Mutations in a minibinder against YunG

A proline, set in a strand between a threonine and a phenylalanine, marks the binding site on YunG, a protein from Gammaproteobacteria. Nearby lie other nonpolar side chains and loops rich in acidic residues.

The target sequence, which may be one domain of the protein: MKPSIDDVLKALQESWSLESTEEPENWTPSNPSRGQCGISSLIINDYFGGKLVLWKVFLRGEQVGFHYSNELPGGTPFDSTGDQFWESEELKEPSPFERPDKPPKNGAERYLNLSNLVRSKLENYRAEVKVST

The starting design, a 93-residue minibinder: NVPNFAGMGLTNVELARTAYEVLRELRSGRRKFEEGVEILRSLLVAVEQAIARLPSGDEHAAILRHLRRQIRRLLARYERALAAAASGLPPPR

Predicted complex (target, then binder):
């Protein structure tokens, strides 16, 4: 059964942690999406399809990294982690691409662990609805 | 010179794209606080109207609610900065 994007987003937000971030030194409970964009975009793509979108991240005019977001079927943009950035960071040059068939080279374990947590939370939401009705 | 986003006839896809563009531009802090507030308020009206036209379980409604939260957060930041500037204090953050 296909979950809603609200449910998947809620599950992601409840699951983001120090163990799932690729930037543990910059992660805080008040900015829980920090360092989560790669694996979160893969999980959104797992449930909804579409394309991934690669961005360049600039700080004071120099590129310092990359960011991932989604283009859902029908062309609708969605960025589950776009609020992670400090105000001095700028996203530029979006480049949509088809998800590669092969698993991620970096962060494969973090992806699998977060994916499992999201799946578990989605199953719990369904069980809670059935009990309440 | 503030766009009337609600009057532009944007589809939900176009509105989502526009909202992300506005959020990116204004997060960088390049606009004056007064302009940013006016732009964000106009965008918020358009997003709220689009949500109201959609069933609560609609996928676009969910996407727009996510954007609405981000718009509200950035608007609050701009409003605090504008209030601080009017009192002669330096802008927050």
């Amino acid at each position: 059964m296909k979950p809603s994007i609200d449910d998947v987003l809620k599950a992601l937000q409840e699951s983001w942690s120090l163990e799932s971030t690729e930037e543990p030194e910059n992660w805080t409970p008040s900015n829980p999406s920090r360092g989560q964009c790669g694996i979160s975009s893969l999980i959104i793509n797992d449930y909804f399809g579409g394309k991934l979108v690669l961005w360049k991240v600039f700080l004071r005019g120099e590129q310092v990294g990359f960011h991932y977001s989604n283009e859902l079927p029908g062309g609708t943009p969605f960025d589950s982690t776009g609020d992670q950035f400090w105000e001095s960071e700028e996203l530029k040059e979006p480049s949509p691409f088809e998800r590669p068939d092969k698993p991620p080279k970096n962060g494969a374990e973090r992806y699998l662990n977060l994916s499992n947590l999201v799946r578990s939370k989605l199953e719990n939401y369904r069980a809670e609805v059935k009990v309440s009705t | 010179n503030v766009p009337n986003f609600a009057g532009m006839g944007l589809t939900n896809v176009e509105l989502a794209r526009t909202a992300y563009e506005v959020l990116r531009e204004l997060r960088s802090g390049r606009r004056k606080f007064e302009e940013g507030v006016e732009i964000l308020r106009s965008l918020l009206v358009a997003v709220e109207q689009a949500i109201a036209r959609l069933p609560s379980g609609d996928e676009h409604a969910a996407i727009l609610r996510h954007l609405r939260r981000q718009i509200r957060r950035l608007l609050a930041r701009y409003e605090r900065a504008l209030a601080a500037a009017a009192s002669g204090l330096p802008p927050p953050r």

Every structure and effect on binding described here is a computed prediction, not a measurement.

The binder's first helix lies across that proline, target P77, and reaches toward target W55 and L91. Its third helix meets target I5, L9, L72 and F78 and brings arginines up to target D6, D83 and E87. Each round mutates the reference, meaning the best design so far, which at first is the starting design.

1. Does Y20S send predicted binding up, down or nowhere? Down, by a lot. In the reference, Y20 on the first helix lies against target P77, F78 and D79 and hydrogen-bonds to the D79 backbone. With serine, the binder has no dependable modelled position on the target. Serine keeps a hydroxyl, but is probably too short to reach that backbone or cover the strand.

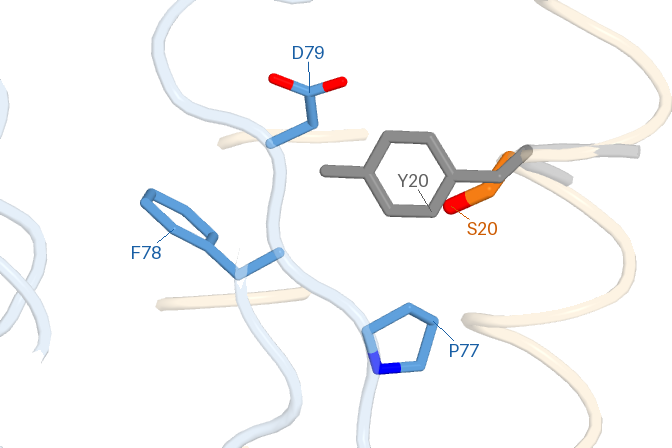
Y20S beside target P77, F78 and D79, with the old side chain in gray, the new one in orange and target residues in blue. Only one of the repeated predictions is pictured each time, with dashes for its possible hydrogen bonds; the text follows the consensus of the predictions, so the two can differ.

2. Does A62S leave modelled binding unchanged? Yes, essentially. A62 on the third helix rests against target D6. Serine hydrogen-bonds to D6 and touches target I5, which binder E59 now also contacts. The new bond may only repay the cost of taking water away from its polar partners. The reference keeps alanine.

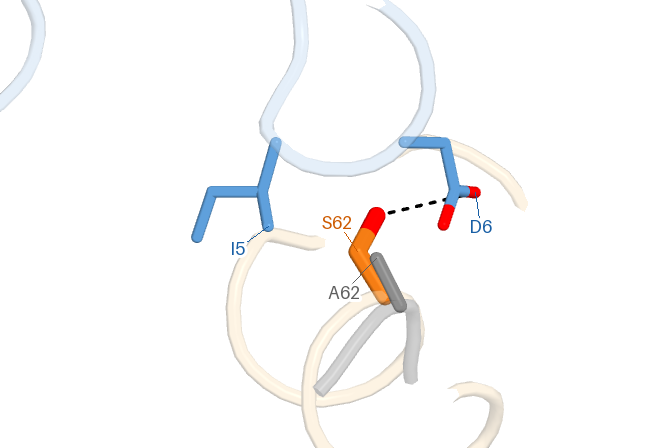
A62S with target I5 and D6.

3. Is predicted binding gained or reduced with V13Y? Sharply reduced. V13 on the first helix sits against target T76, and the tyrosine variant cannot be placed reliably. A large ring may not fit where a compact valine approaches the target's strand, although no trustworthy structure shows such a clash.

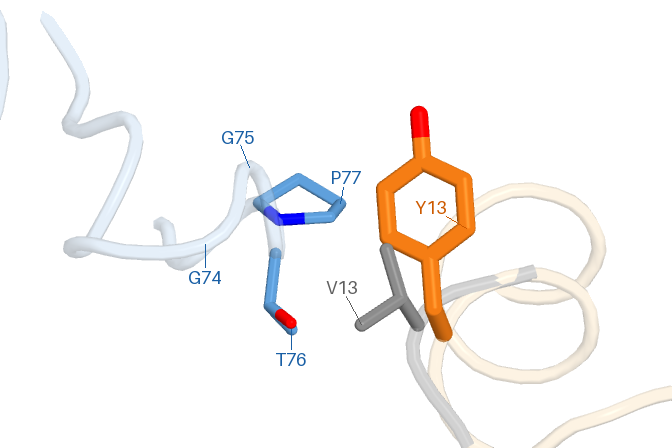
V13Y near target G74, G75, T76 and P77.

4. Would Y20R + A62L be worth keeping for binding? No, predicted binding declines steeply, and the modelled complex becomes uncertain. Arginine replaces the ring that covers target P77 and F78, while leucine adds nonpolar bulk where alanine meets target D6. The result for Y20S makes position 20 a suspect, but the two mutations' effects cannot be separated.

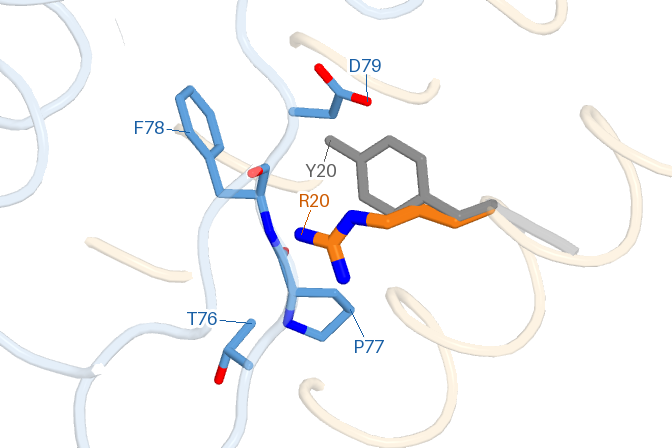
Y20R, laid onto the earlier design's pose, with target T76, P77, F78 and D79.

5. How does Y20E stack up against the reference? Far behind in predicted binding, with no convincing docked arrangement. Glutamate lacks the flat face that tyrosine offers target P77 and F78, and it would bring a negative charge close to target D79. Both could plausibly contribute.

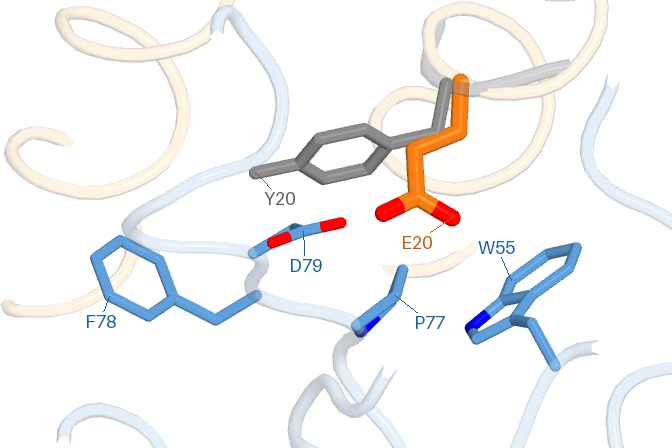
Y20E with target W55, P77, F78 and D79.

6. How does R77K alter the way the binder recognises the target? Predicted recognition is about the same. R77 on the third helix forms a salt bridge with target E87, whereas lysine leans on target W86. That particular bridge seems dispensable, at least when a long, positive side chain remains beside this acidic loop. Arginine stays in the reference.

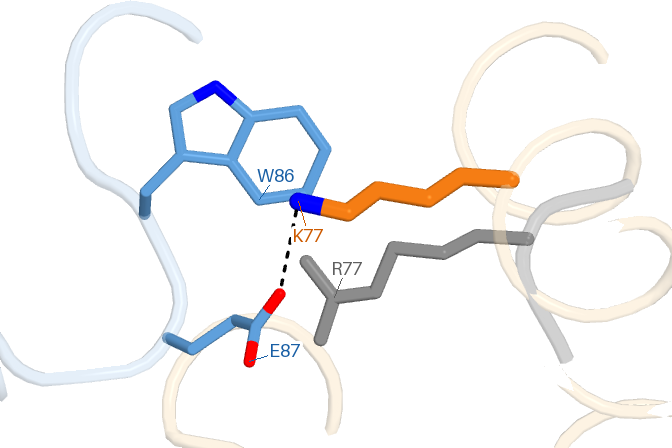
R77K with target W86 and E87.

7. Up, down or flat: where does R77M take computed binding? Down. Methionine only grazes target E87 and cannot form arginine's salt bridge. Lysine also gives up that bridge without a penalty, so the difference may lie in its positive charge, its contact with target W86, or both.

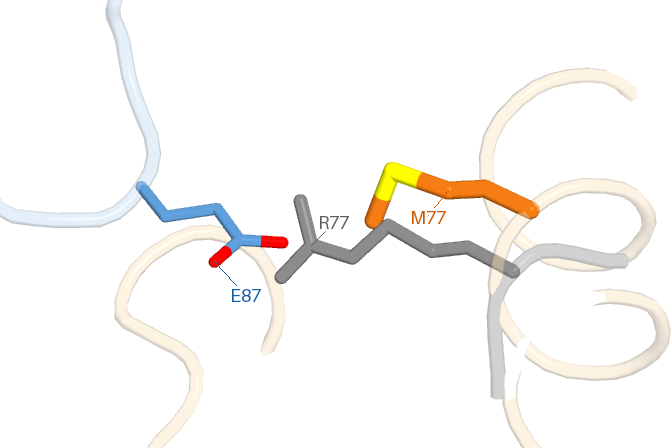
R77M beside target E87.

8. Does R65V leave binding unchanged? No, it is predicted to fall a long way. R65 on the third helix makes a salt bridge with target D6, and the valine variant has no reliable placement. Losing the charge pair is a likely cause, and valine's poor fit to helices may add to the damage.

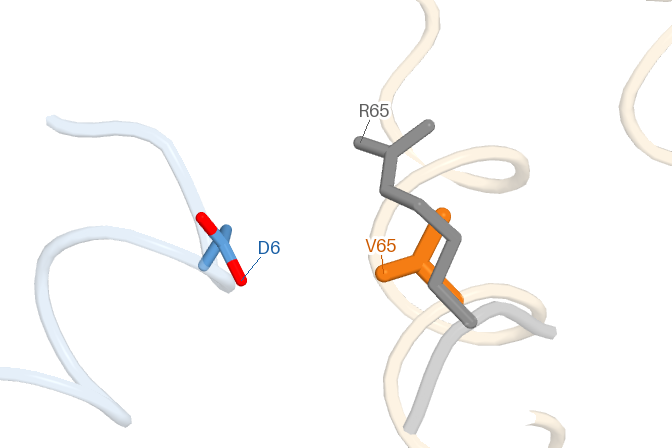
R65V beside target D6.

9. Is modelled binding gained or reduced with Y20F? Greatly reduced. Phenylalanine still touches target P77 and D79 and now meets W55, but it loses the F78 contact and the hydrogen bond to the D79 backbone. Binder V13 and A16 also lose their contacts with the strand, and binder H60 its hydrogen bond to target T76. The tyrosine hydroxyl may therefore help seat the whole binder.

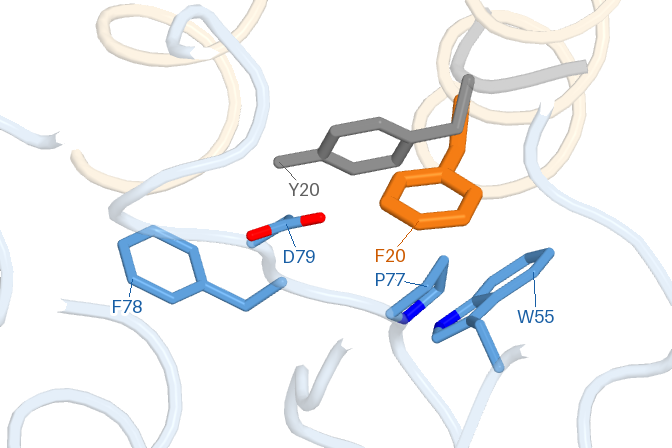
Y20F with target W55, P77, F78 and D79.

10. If V13N + R30Y were adopted, would binding benefit? No, it is expected to suffer badly, and no clear binding arrangement emerges. Asparagine puts a polar amide where valine meets target T76. Tyrosine, in the loop after the binder's first helix, removes R30's salt bridge to target E90. Either mutation, or both, could be responsible.

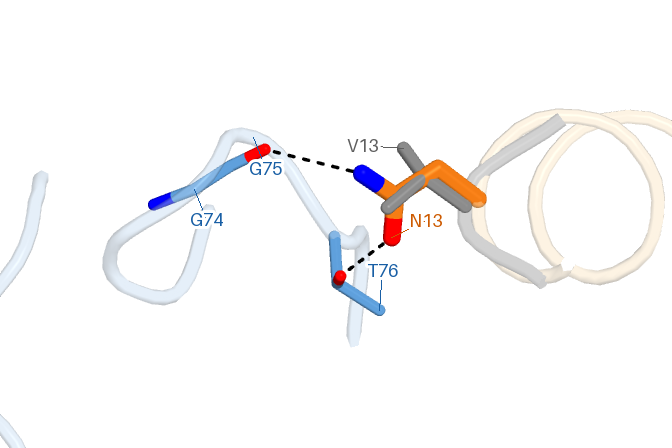
V13N near target G74, G75 and T76.

11. How does S28A + L82V compare with the reference? Ahead in predicted binding, so this variant becomes the new reference. S28 on the first helix only brushes target E87 and E90, while alanine settles against E90 and generally favors a helix more than serine does. Binder position 82, on the third helix, has no lasting target contact with either side chain. The contacts point toward S28A, but an indirect effect of L82V cannot be excluded.

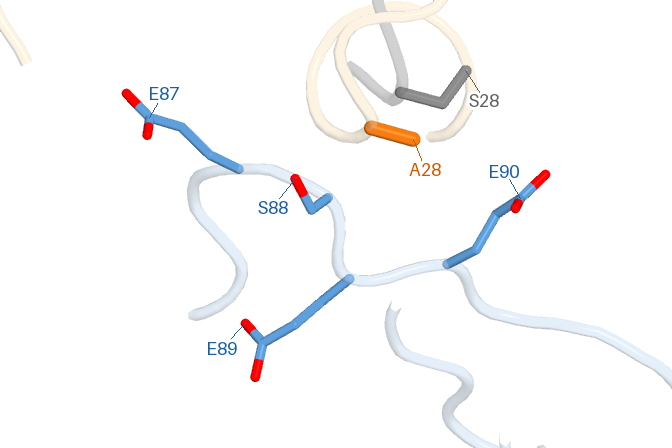
S28A with target E87, S88, E89 and E90.

12. What does Y20M do to recognition of the target? Modelled recognition becomes much worse. Methionine keeps contact with target P77 but gives up F78 and D79, including the backbone hydrogen bond. Binder E59 gains a contact with target I5, which does not compensate. A flexible nonpolar chain appears to do only part of tyrosine's job.

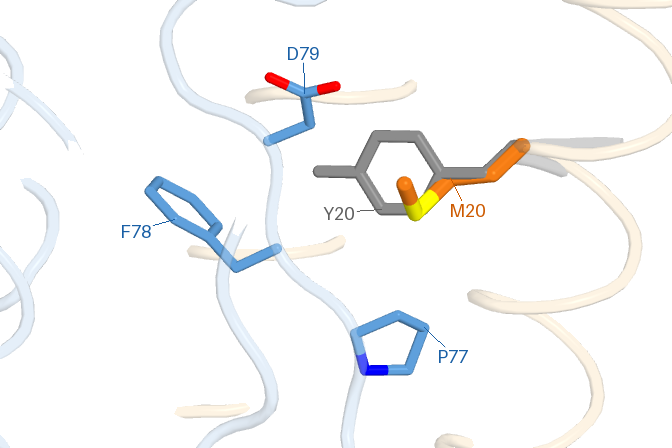
Y20M with target P77, F78 and D79.

13. Is predicted binding up, down or flat with A16H? Up, and the mutation joins the reference. Alanine on the first helix touches only target P77, while histidine spans T76 and P77. Binder V13 and R27 gain contacts with target G75 and G82 respectively, and binder E59 hydrogen-bonds to the backbone of target I5. In exchange, target T76 loses its hydrogen bond with binder H60 and its contact with binder I63. Fuller coverage of the strand, with some resettling of the binder, plausibly explains the gain.

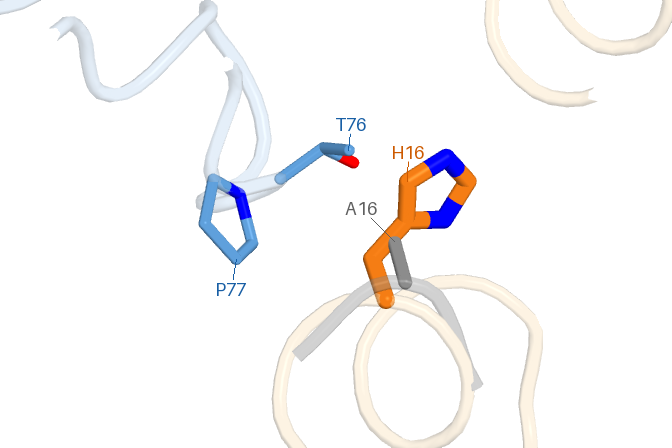
A16H with target T76 and P77.

14. Does R27Y leave computed binding where it is? No, it goes down. R27 on the first helix touches target G82 and hydrogen-bonds to its backbone. Tyrosine instead lies against target D83 and F85, with a main-chain hydrogen bond to S88. Binder A62, H66 and Q70 gain contacts, but binder E59 lets go of target I5, and binder R93 loses a salt bridge to target E87. The new contacts seem not to repay the lost ones, or the loss of positive charge beside an acidic loop.

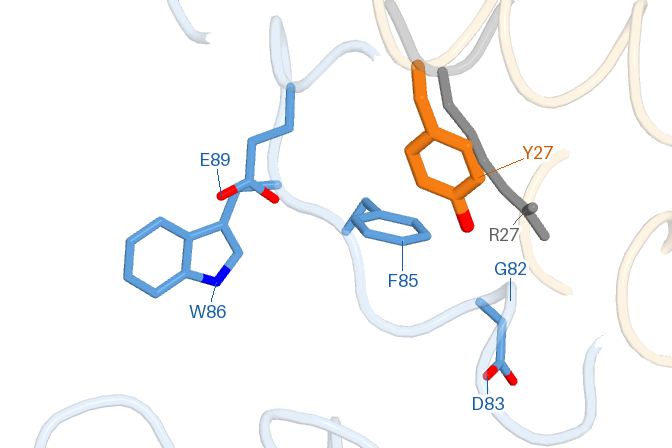
R27Y with target G82, D83, F85, W86 and E89.

15. Is binding gained or reduced with H16I + Y20F? It is predicted to be reduced. Isoleucine still covers target T76 and P77, and phenylalanine still meets P77, F78 and D79, but the hydrogen bond to the D79 backbone is gone. Binder R17 engages target G75 and P77, while binder V13 loses its contacts and binder R27 its hydrogen bond to target G82. The decline agrees with round 9, though the share due to H16I is unknown.

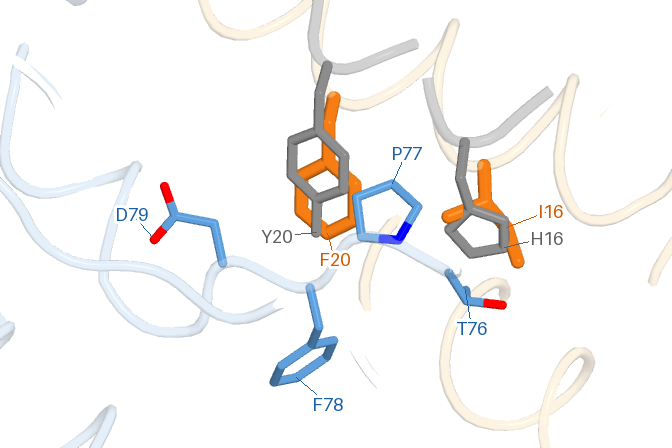
H16I + Y20F with target T76, P77, F78 and D79.

16. Would R69T be worth adopting? Not especially, since predicted binding hardly moves, and the reference keeps arginine. Neither side chain at this third-helix position holds a steady contact with the target, which probably explains the tolerance. Binder V13 loses its contact with target T76 at no evident cost.

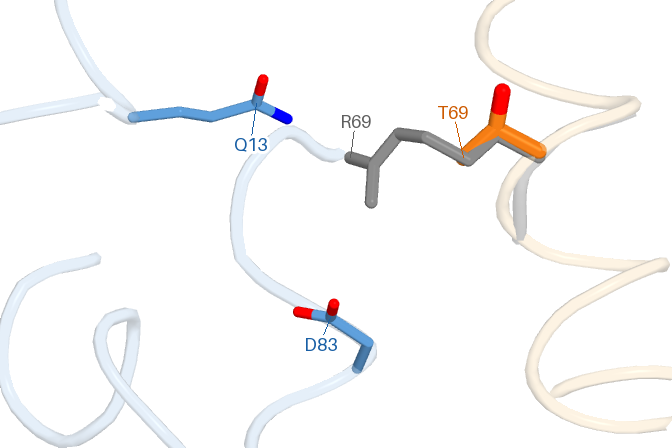
R69T with target Q13 and D83.

17. Where does V13Q + R30W stand against the reference? Far behind in computed binding, with its position on the target unresolved. Glutamine is longer and more polar than the valine beside target G75 and T76, and tryptophan cannot replace the salt bridge to target E90. As in round 10, both positions change together, so neither can be singled out.

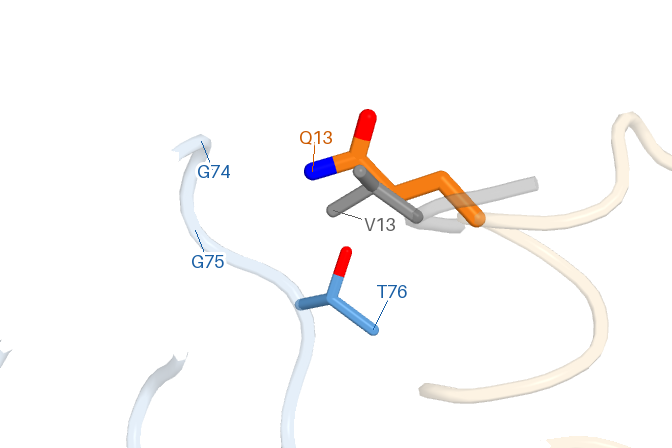
V13Q near target G74, G75 and T76.

18. How does Y20K change recognition of the target? Predicted recognition worsens severely, leaving no reliable model of the complex. A positive charge might seem suited to target D79, but tyrosine's hydrogen bond goes to that residue's backbone. Lysine probably cannot reproduce either that geometry or the ring's fit over target P77 and F78.

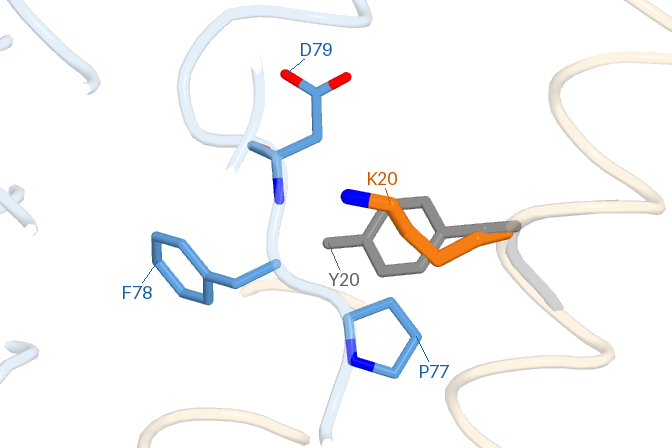
Y20K, laid onto the earlier design's pose, with target P77, F78 and D79.

19. Up, down or flat: how does R27T + H66Y affect modelled binding? Far down, and the variant cannot be docked with confidence. Threonine is probably too short for R27's hydrogen bond to target G82. H66 on the third helix nestles against target L9 and F78 and hydrogen-bonds to the D79 backbone, a fit that the larger tyrosine may spoil. Neither mutation is tested alone.

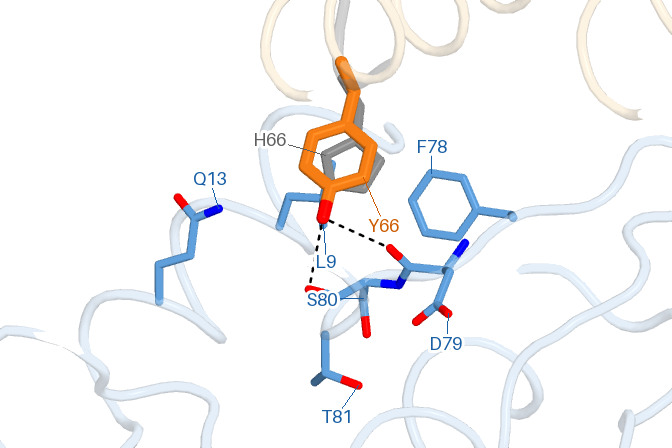
H66Y with target L9, Q13, F78, D79, S80 and T81.

The best design overall is the reference from round 13. It carries A16H + S28A + L82V, has a confidently modelled interface, and is predicted to bind far better than the starting design.

Its sequence: NVPNFAGMGLTNVELHRTAYEVLRELRAGRRKFEEGVEILRSLLVAVEQAIARLPSGDEHAAILRHLRRQIRRLLARYERAVAAAASGLPPPR

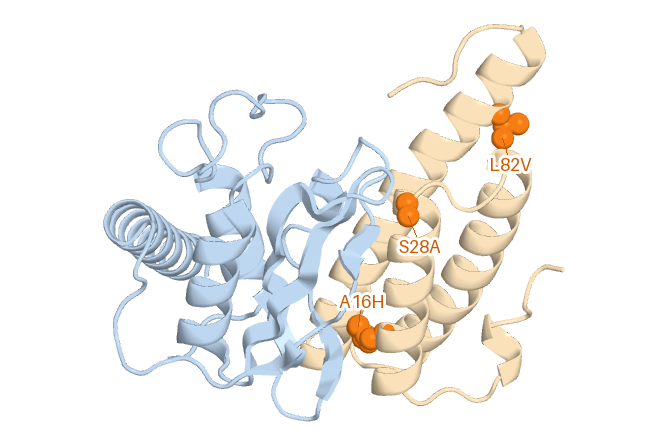
The final complex, with the target in pale blue, the binder in pale orange and the side chains that differ from the start as orange spheres.

What does YunG want from a binder? The predictions favor close coverage of the target stretch from G75 to D79. Binder position 20 calls for tyrosine, with its ring over target P77 and F78 and a hydrogen bond to the D79 backbone. Histidine does better than alanine at binder position 16, and compact valine better than tyrosine at 13. From the third helix, binder H66 also bonds to the target D79 backbone. Binder I63 meets target I5, L72 and F78, and binder R24 meets target W55 and L91, though neither position is varied.

Around this center, the predictions favor long, positive side chains facing the target's acidic surface: arginine at 65 for target D6, arginine at 27 for the target G82 backbone, and arginine or lysine at 77. Binder R30, R73 and R93 pair with target E90, D83 and E87 respectively, but their individual worth is untested. Alanine at binder position 28 is favored in company with valine at 82, while 62 tolerates serine and 69 threonine.

The predictions argue against replacing Y20, even with phenylalanine, against a bulky ring at position 13, and against trading interface arginines for uncharged side chains, even when the replacement makes new contacts.